Client: The target is the toxin CcdB from Alphaproteobacteria: MARFDVHRDRDGSLLLDVQTDSLPYLAIRLMVPLFAIEVAPHPLIATLNPVFQFAGGEVAMMTQYAGAVPQKVLGPVLGSLAAEACAIGRALDMLITGI
The starting antibody Fv is: VH: EVQLQESGPSLVKPSQTLSLTCSVTGDSKKRSSWSWIRKFPGNKLEYMGYISYSGRKYYHPSLKSRISITRDTSKNQYYLQLNSVTTEDTATYYCARLRRDYWGQGTSVTVSS VL: DIVLTQSPATLSVTPGDSVSLSCRASQSVGMLLHWYQQKSHESPRLLIKYADELVSGIPSRFSGSGSGTDFTLSINSVETEDFGMYFCQQTSEAPTTFGGGTKLEIK

Structure prediction before any mutation:
């Protein structure tokens, strides 16, 4: 369980873990849905909703849909978006602080 | 329903440029990304690259110096160019949606003198 | 590049048999391993994504398992339309790569 892990939810949707690794014992993690670009709601807001390559496809980070998810109900980790840490951080900063 | 059809020459001479077209119908949202994949004799598959709905591109590193993937969104057509071909480029060429849920029927290309 | 090794190269069975096809990766790909079927004179068809998620419209006799480096595609009670080539593909690390395939043929 690490920040930037991408989890498969029960319904096949993807959740990006955005919680700091400095808080590993919290029972709840802050998660952001990743939508396949073909079905993402539009328009996308550039800094808020970055698009990433994941698992041979393109996904949009739906930052404004962030939510708390209990660790015990998270599905398996499919992979990681750690290489996109800067864009993910900017999206979260946009949502939370506006900067 | 999304449908893809590859077209282009079936025979290309060594050192020439291979040019193929993927024609797409049925993609009403037009937010898809399109890829090229080839199958060599002996059933070996190679992912060649893609062009995204926004125009971003990815190319397989071994092909990067020779490959170009482009599009004409008004015609809903996607193009593969492969420069300086050799007999080792003989393969069946497929276009596919990036998620690989829809594939064209493939077009066979032979590179021979 | 991540090398995917599929075994056996050829698998001869009678309709009604149950079979398993192997794909082994040269390094961990997590669950980012996908399975395709290609019948004679047809395009590849995606069967399983993310190691074990059956694609909509694919018969339930197909299933996938594994993570990391060892993966299995299982066909429970092979039907005549199932004969053909089966490929695995990893999408964990660029460039995405395919296995060499397993031919499923009638005994």
């Amino acid at each position: 369980m690490a920040r930037f892990d991408v989890h498969r939810d029960r319904d096949g949707s993807l959740l990006l873990d955005v919680q700091t690794d400095s808080l590993p014992y919290l029972a709840i993690r802050l998660m952001v849905p990743l939508f396949a670009i073909e079905v993402a709601p539009h328009p996308l807001i550039a800094t808020l909703n970055p698009v990433f390559q994941f698992a041979g496809g393109e996904v949009a980070m739906m930052t404004q849909y962030a939510g708390a998810v209990p660790q015990k109900v998270l599905g398996p980790v499919l992979g990681s978006l750690a290489a996109e840490a800067c864009a993910i951080g900017r999206a979260l900063d946009m949502l939370i602080t506006g900067i | 329903e999304v449908q893809l059809q590859e077209s282009g020459p079936s025979l290309v001479k060594p050192s020439q440029t291979l040019s193929l077209t993927c024609s797409v119908t049925g993609d009403s949202k037009k937010r898809s990304s399109w890829s090229w994949i080839r199958k060599f004799p002996g059933n070996k598959l190679e992912y060649m690259g893609y062009i995204s709905y926004s125009g971003r591109k990815y190319y397989h590193p071994s092909l990067k110096s020779r490959i170009s993937i482009t599009r004409d969104t008004s015609k809903n057509q996607y193009y593969l160019q492969l420069n300086s071909v050799t007999t080792e480029d003989t393969a069946t060429y497929y276009c596919a949606r990036l998620r690989r849920d829809y594939w064209g029927q493939g077009t066979s290309v032979t590179v021979s003198s | 590049d991540i090398v995917l090794t599929q075994s056996p190269a050829t698998l001869s069975v009678t309709p009604g048999d149950s079979v398993s096809l192997s794909c082994r990766a040269s390094q961990s790909v997590g669950m980012l391993l996908h399975w395709y079927q290609q019948k004679s004179h047809e395009s590849p068809r995606l069967l399983i994504k993310y190691a074990d998620e059956l694609v909509s419209g694919i018969p339930s006799r197909f299933s996938g398992s594994g993570s990391g480096t060892d993966f299995t595609l299982s066909i429970n009670s092979v039907e005549t339309e199932d004969f053909g080539m089966y490929f695995c593909q990893q999408t964990s690390e660029a460039p995405t790569t395919f296995g060499g395939g397993t031919k499923l043929e009638i005994k």

Where does it sit?

Consultant: The heavy chain (HC) meets the target's Ile37, Glu38, His42, Gln53 and Gly56 to Glu58. The light chain (LC) meets Arg8, Phe54 to Gly56, Pro76 and Leu78. Antibody residues always carry HC or LC, the rest are the target's, and numbering runs sequentially along each chain. Every structure and binding effect here is computed, not measured. Each mutant is compared with the parent, the best design so far.

Client: Which direction does predicted binding move with HC Y53E + LC E53D?

Consultant: Sharply downward, and no reliable pose emerges. In the parent, HC Tyr53 lies against Ile37 and LC Glu53 forms a salt bridge with Arg8. Glutamate may suit that hydrophobic neighbor poorly, and the shorter aspartate may not reach.

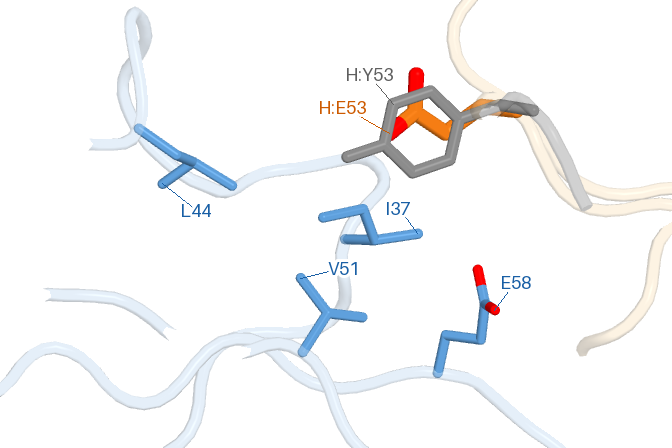
HC Y53E near Ile37 and Glu58, with the old side chain gray, the new one orange and target residues blue. Here and below, any dashes link polar atoms that lie close in one sampled model; a bond that most other predictions lack is treated as absent in the text.

Client: Would HC R99P bind weaker than the parent, or stronger?

Consultant: Much weaker, by prediction, with no dependable pose. Proline cannot keep the salt bridge from HC Arg99 to Glu38, and it may constrain the loop.

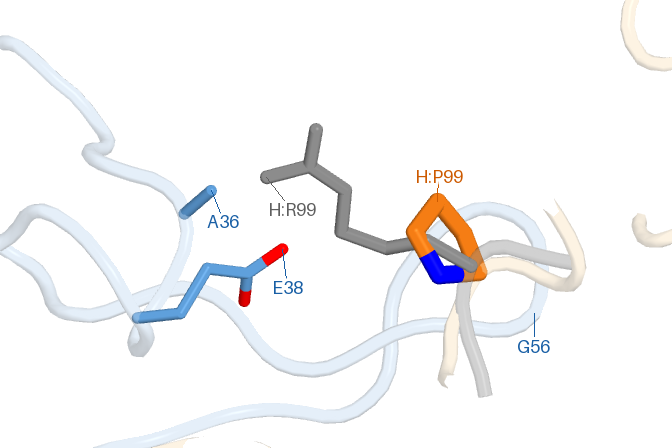
HC R99P near Ala36, Glu38 and Gly56.

Client: Does HC R99Y + LC M31R lose affinity?

Consultant: No, it gains predicted affinity and becomes the parent. HC Tyr99 gives up the salt bridge to rest on Gly57, while HC Ser33 switches its hydrogen bond from Glu58 to Glu38. LC Arg31 keeps methionine's contacts with Pro76 and Leu78 and adds a backbone hydrogen bond to Leu78. Either replacement could be responsible.

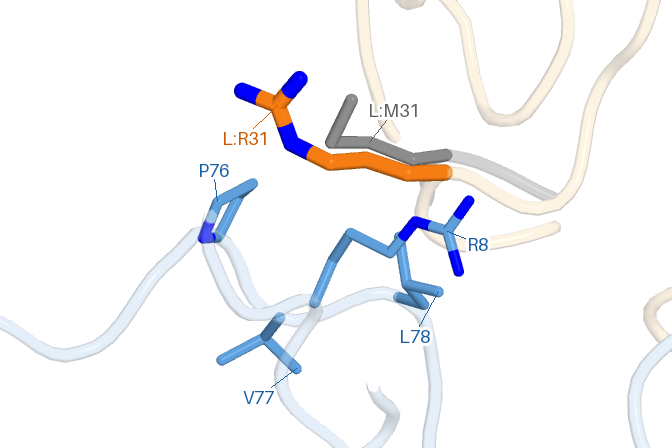
LC M31R near Arg8, Pro76 and Leu78.

Client: Gain, loss or no change from HC R56K + HC Y99G?

Consultant: A large predicted loss. HC Lys56 fails to keep arginine's salt bridge with Glu58, and HC Gly99 leaves Gly57, only grazing Glu38. Positive charge alone seems insufficient at HC 56.

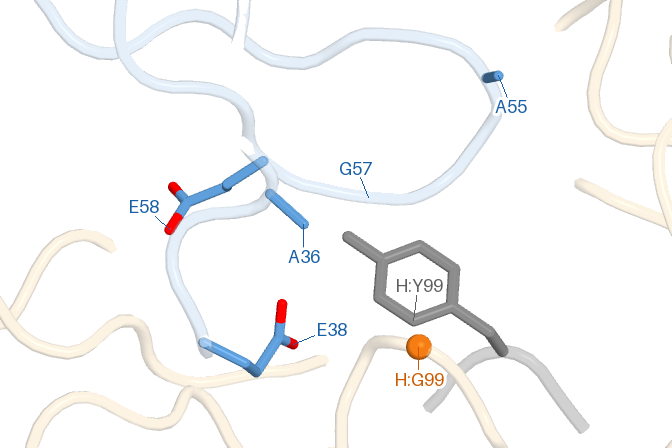
HC Y99G near Glu38, Gly57 and Glu58.

Client: What is the expected affinity change for HC S32L + LC L32A?

Consultant: A steep decrease, and the pose becomes uncertain. HC Ser32 only brushes Glu38, but LC Leu32 covers Phe54, Ala55 and Leu78. Alanine may be too small for that hydrophobic patch, though the added HC bulk could also matter.

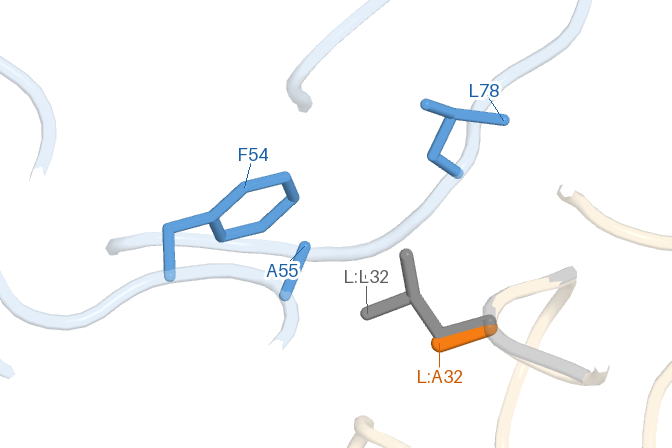
LC L32A, overlaid on the parent's pose, near Phe54, Ala55 and Leu78.

Client: Which way does modelled binding go with HC R100F + LC G30M?

Consultant: Upward, so both carry forward. LC Gly30 hardly reaches Leu78, whereas methionine settles against Gly79. HC Arg100 skims Ala55, and phenylalanine makes no lasting contact. The added LC packing is a plausible cause, but it is not isolated.

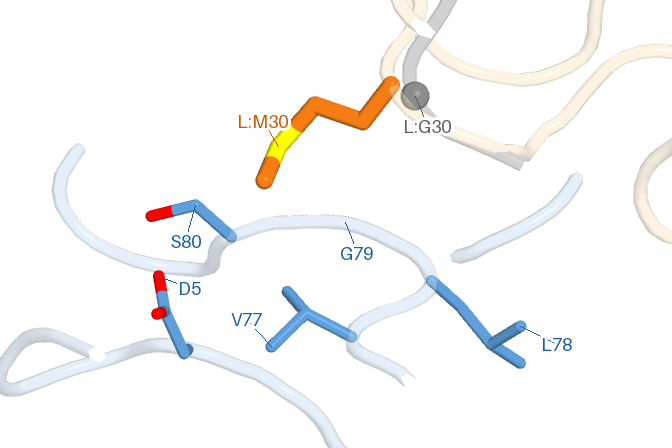
LC G30M near Leu78 and Gly79.

Client: Would HC R56K + LC M30K bind weaker or stronger?

Consultant: Weaker, the prediction says. LC Lys30 keeps Gly79 and adds Leu78, but HC Lys56 again loses the Glu58 salt bridge. Arginine's longer reach and broader charged group probably suit that partner better.

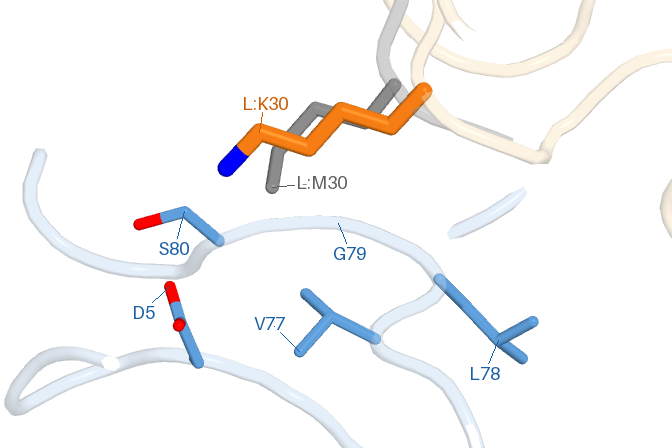
LC M30K near Leu78 and Gly79.

Client: Does HC Y99G alone cost affinity?

Consultant: Yes, predicted affinity is lost. The Gly57 contact disappears with nothing in its place, so HC Tyr99 itself contributes. A target glycine leaves its backbone exposed, which a flat ring can cover.

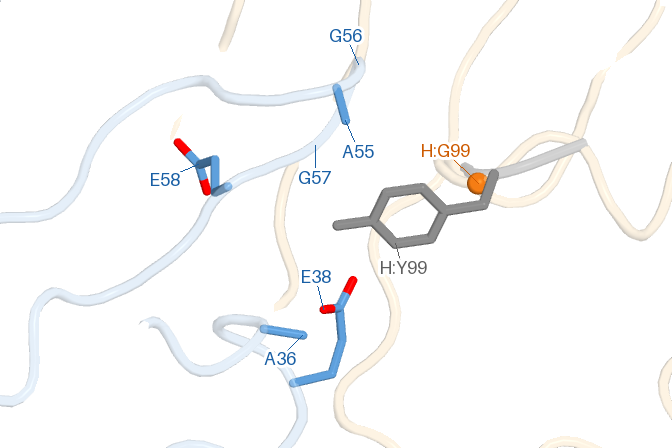
HC Y99G near Ala55, Gly56 and Gly57.

Client: Gain or loss from HC S33V + LC L32V?

Consultant: A heavy predicted loss, without a trustworthy pose. Valine lacks the hydroxyl that HC Ser33 offers Glu38. It is also shorter than LC Leu32, which now spans Phe54, Ala55, Leu78 and Gly79.

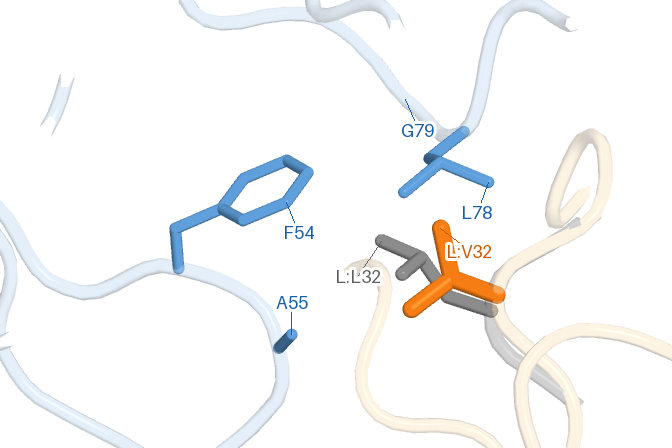
LC L32V near Phe54, Ala55, Leu78 and Gly79.

Client: What affinity change is expected for HC R31M + LC Y50L?

Consultant: A large decrease, with the placement unresolved. HC Arg31 lies along Glu38 and hydrogen-bonds to His42 and the Ala40 backbone, bonds that methionine cannot reproduce. LC Tyr50 rests on Arg8 and Leu78, and leucine may not span both.

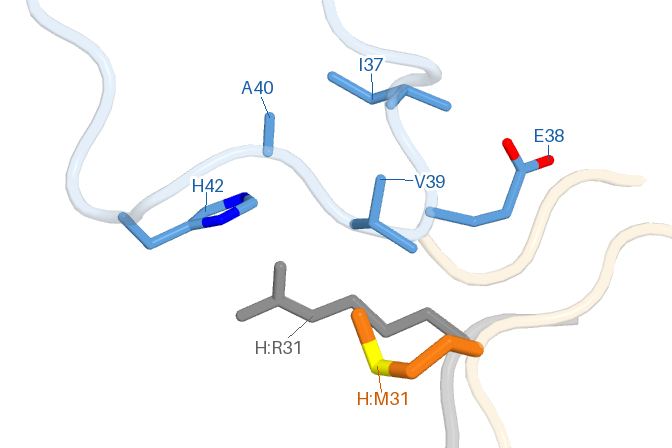
HC R31M, overlaid on the parent's pose, near Glu38, Ala40 and His42.

Client: Where does predicted binding head with HC L98A?

Consultant: Upward, making this the parent. HC Leu98 sits on Gly57, while alanine makes only glancing contacts, and HC Arg31 and HC Ser33 loosen from Glu38. However, HC Tyr99 spreads onto Ala55 and Gly56 and gains a backbone hydrogen bond with Gly56. The smaller neighbor apparently lets it settle closer.

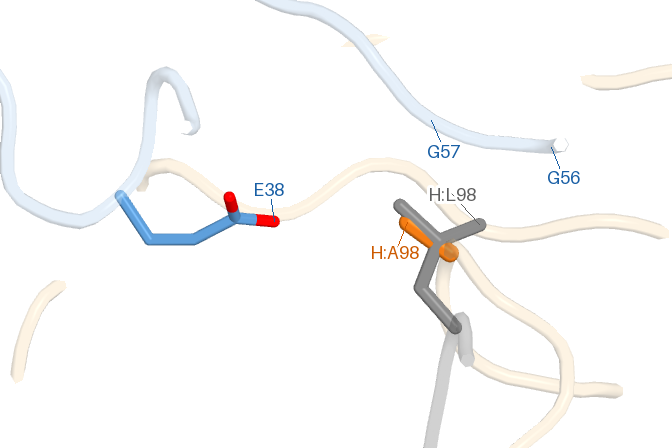
HC L98A near Glu38, Gly56 and Gly57.

Client: Would HC S33N + HC Y99I be weaker or stronger?

Consultant: Far weaker in the prediction. HC Asn33 trades serine's faint Glu38 contact for a hydrogen bond to Glu58. But HC Ile99 loses tyrosine's whole grip on Ala55 to Glu58, perhaps because a branched side chain fits that stretch poorly.

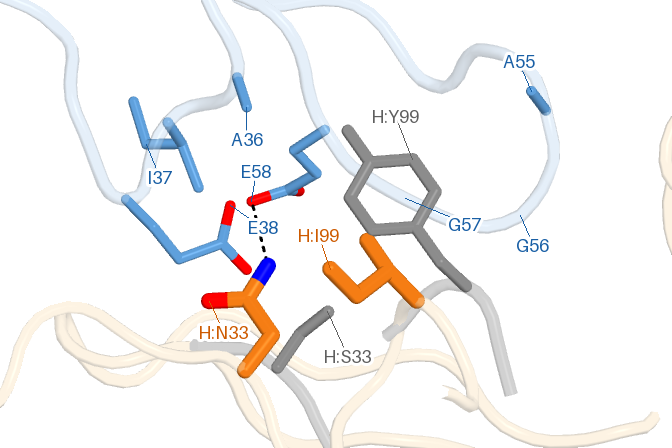
HC Y99I + HC S33N near Glu38 and Ala55 to Glu58.

Client: Does HC S32T + HC Y99P lose affinity?

Consultant: Yes, a great deal, as modelled. HC Thr32 drops serine's contact with Glu38, and HC Pro99 only skims Ala55 to Gly57. Both of tyrosine's hydrogen bonds vanish; proline has neither a backbone NH nor a hydroxyl.

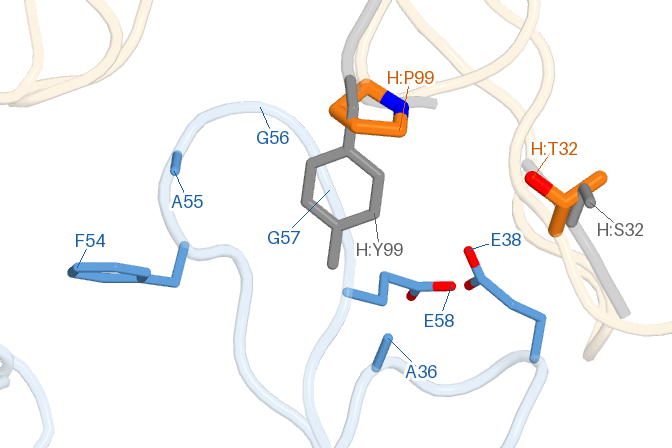
HC Y99P + HC S32T near Glu38 and Ala55 to Glu58.

Client: Gain, loss or no change from LC M30K + LC R31E?

Consultant: A major predicted loss, with no settled pose. LC Met30 lies on Val77 and Gly79, and LC Arg31 on Pro76 and Leu78. Lysine adds charge beside nonpolar residues, and glutamate offers less chain for packing, but the contacts cannot separate these effects.

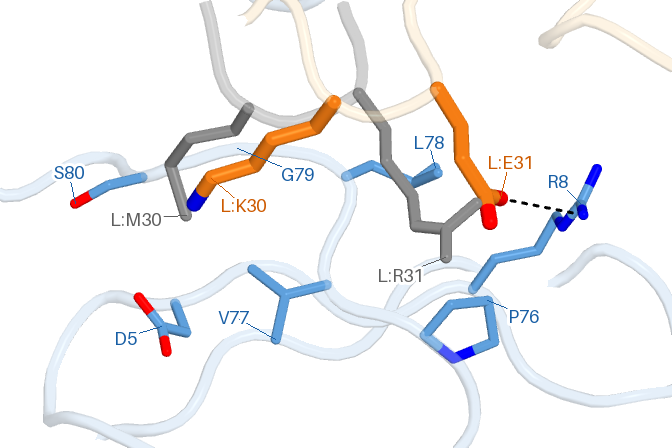
LC M30K + LC R31E near Pro76 to Gly79.

Client: What is the expected change for HC Y99R + LC Y50W?

Consultant: A large decrease. HC Arg99 regains the Glu38 salt bridge and keeps the bonds to the target's backbone, but no longer packs against Ala55 or Gly56. LC Trp50 holds Arg8 and Leu78 yet also leaves Ala55, and LC Leu32 loses its backbone bond to Leu78. The salt bridge seemingly cannot compensate.

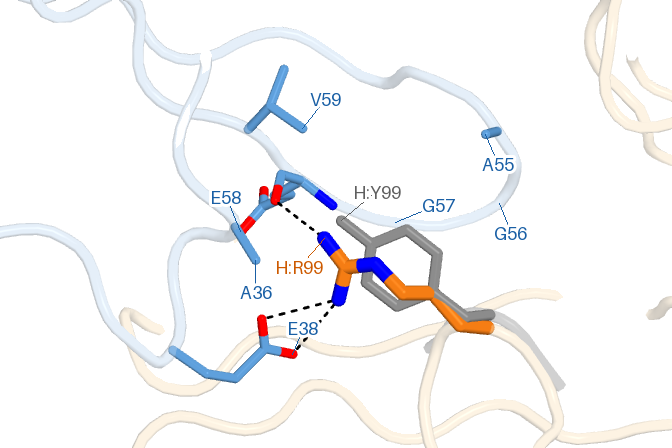
HC Y99R near Glu38 and Ala55 to Glu58.

Client: Which direction does computed binding take with HC Y99F + LC Y50I?

Consultant: Downward. HC Phe99 keeps the Ala55 to Gly57 contacts and adds Ala36, but the hydrogen bond to the Glu58 backbone goes. LC Ile50 retains Leu78 while giving up Arg8 and Ala55, and LC Leu32 again loses its backbone bond. Either tyrosine may be missed.

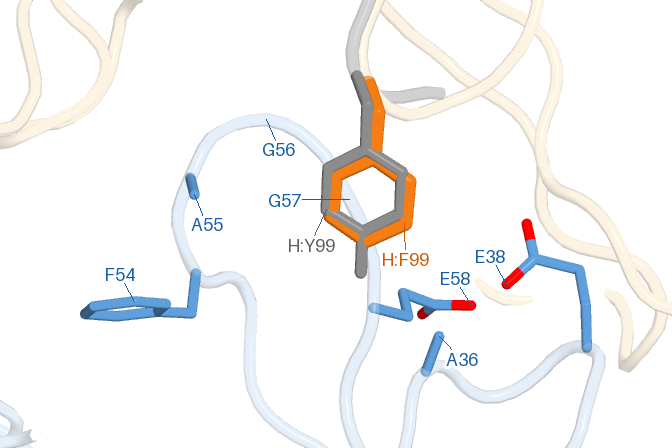
HC Y99F near Ala36 and Ala55 to Glu58.

Client: Would LC R31I + LC L32Y bind weaker or stronger?

Consultant: Much weaker, by prediction, and no convincing pose is found. In the parent, both positions pack against Leu78 and hydrogen-bond to its backbone. A branched isoleucine or bulky tyrosine could disturb that pairing.

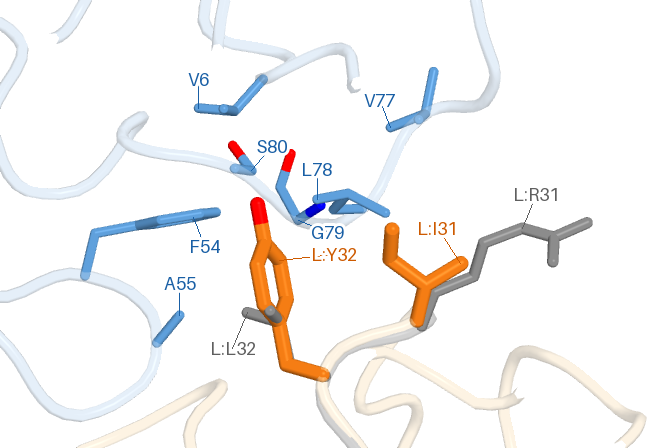
LC L32Y + LC R31I, overlaid on the parent's pose, near Phe54, Ala55 and Leu78.

Client: Which design comes out best overall?

Consultant: The one carrying HC L98A + HC R99Y + HC R100F + LC G30M + LC M31R. It is predicted to bind far better than the start, with a confidently modelled interface: VH: EVQLQESGPSLVKPSQTLSLTCSVTGDSKKRSSWSWIRKFPGNKLEYMGYISYSGRKYYHPSLKSRISITRDTSKNQYYLQLNSVTTEDTATYYCARAYFDYWGQGTSVTVSS VL: DIVLTQSPATLSVTPGDSVSLSCRASQSVMRLLHWYQQKSHESPRLLIKYADELVSGIPSRFSGSGSGTDFTLSINSVETEDFGMYFCQQTSEAPTTFGGGTKLEIK

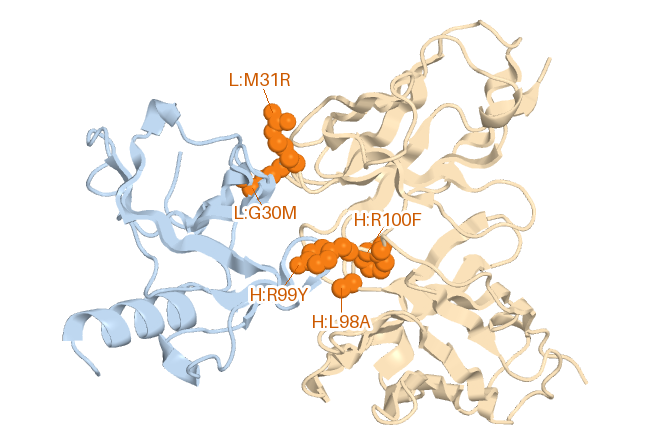
The final complex, with the target pale blue, the binder pale orange and changed side chains as orange spheres.

Client: So what does this target want from a binder?

Consultant: The predictions favor close packing and backbone hydrogen bonds along two stretches. Ala55 to Glu58 suits tyrosine at HC 99, with a small alanine beside it at HC 98. Pro76 to Gly79 suits LC Met30, LC Arg31 and LC Leu32, with the leucine also covering Phe54.

Around these, they favor keeping HC Arg56 paired with Glu58, HC Arg31 and HC Tyr53 at His42, and LC Tyr50 and LC Glu53 at Arg8. A salt bridge to Glu38 appears dispensable.

They disfavor glycine, proline or isoleucine at HC 99, lysine at HC 56, smaller or bulkier residues at LC 32, and replacing LC Tyr50. Most of those replacements come in pairs, so their individual costs remain uncertain.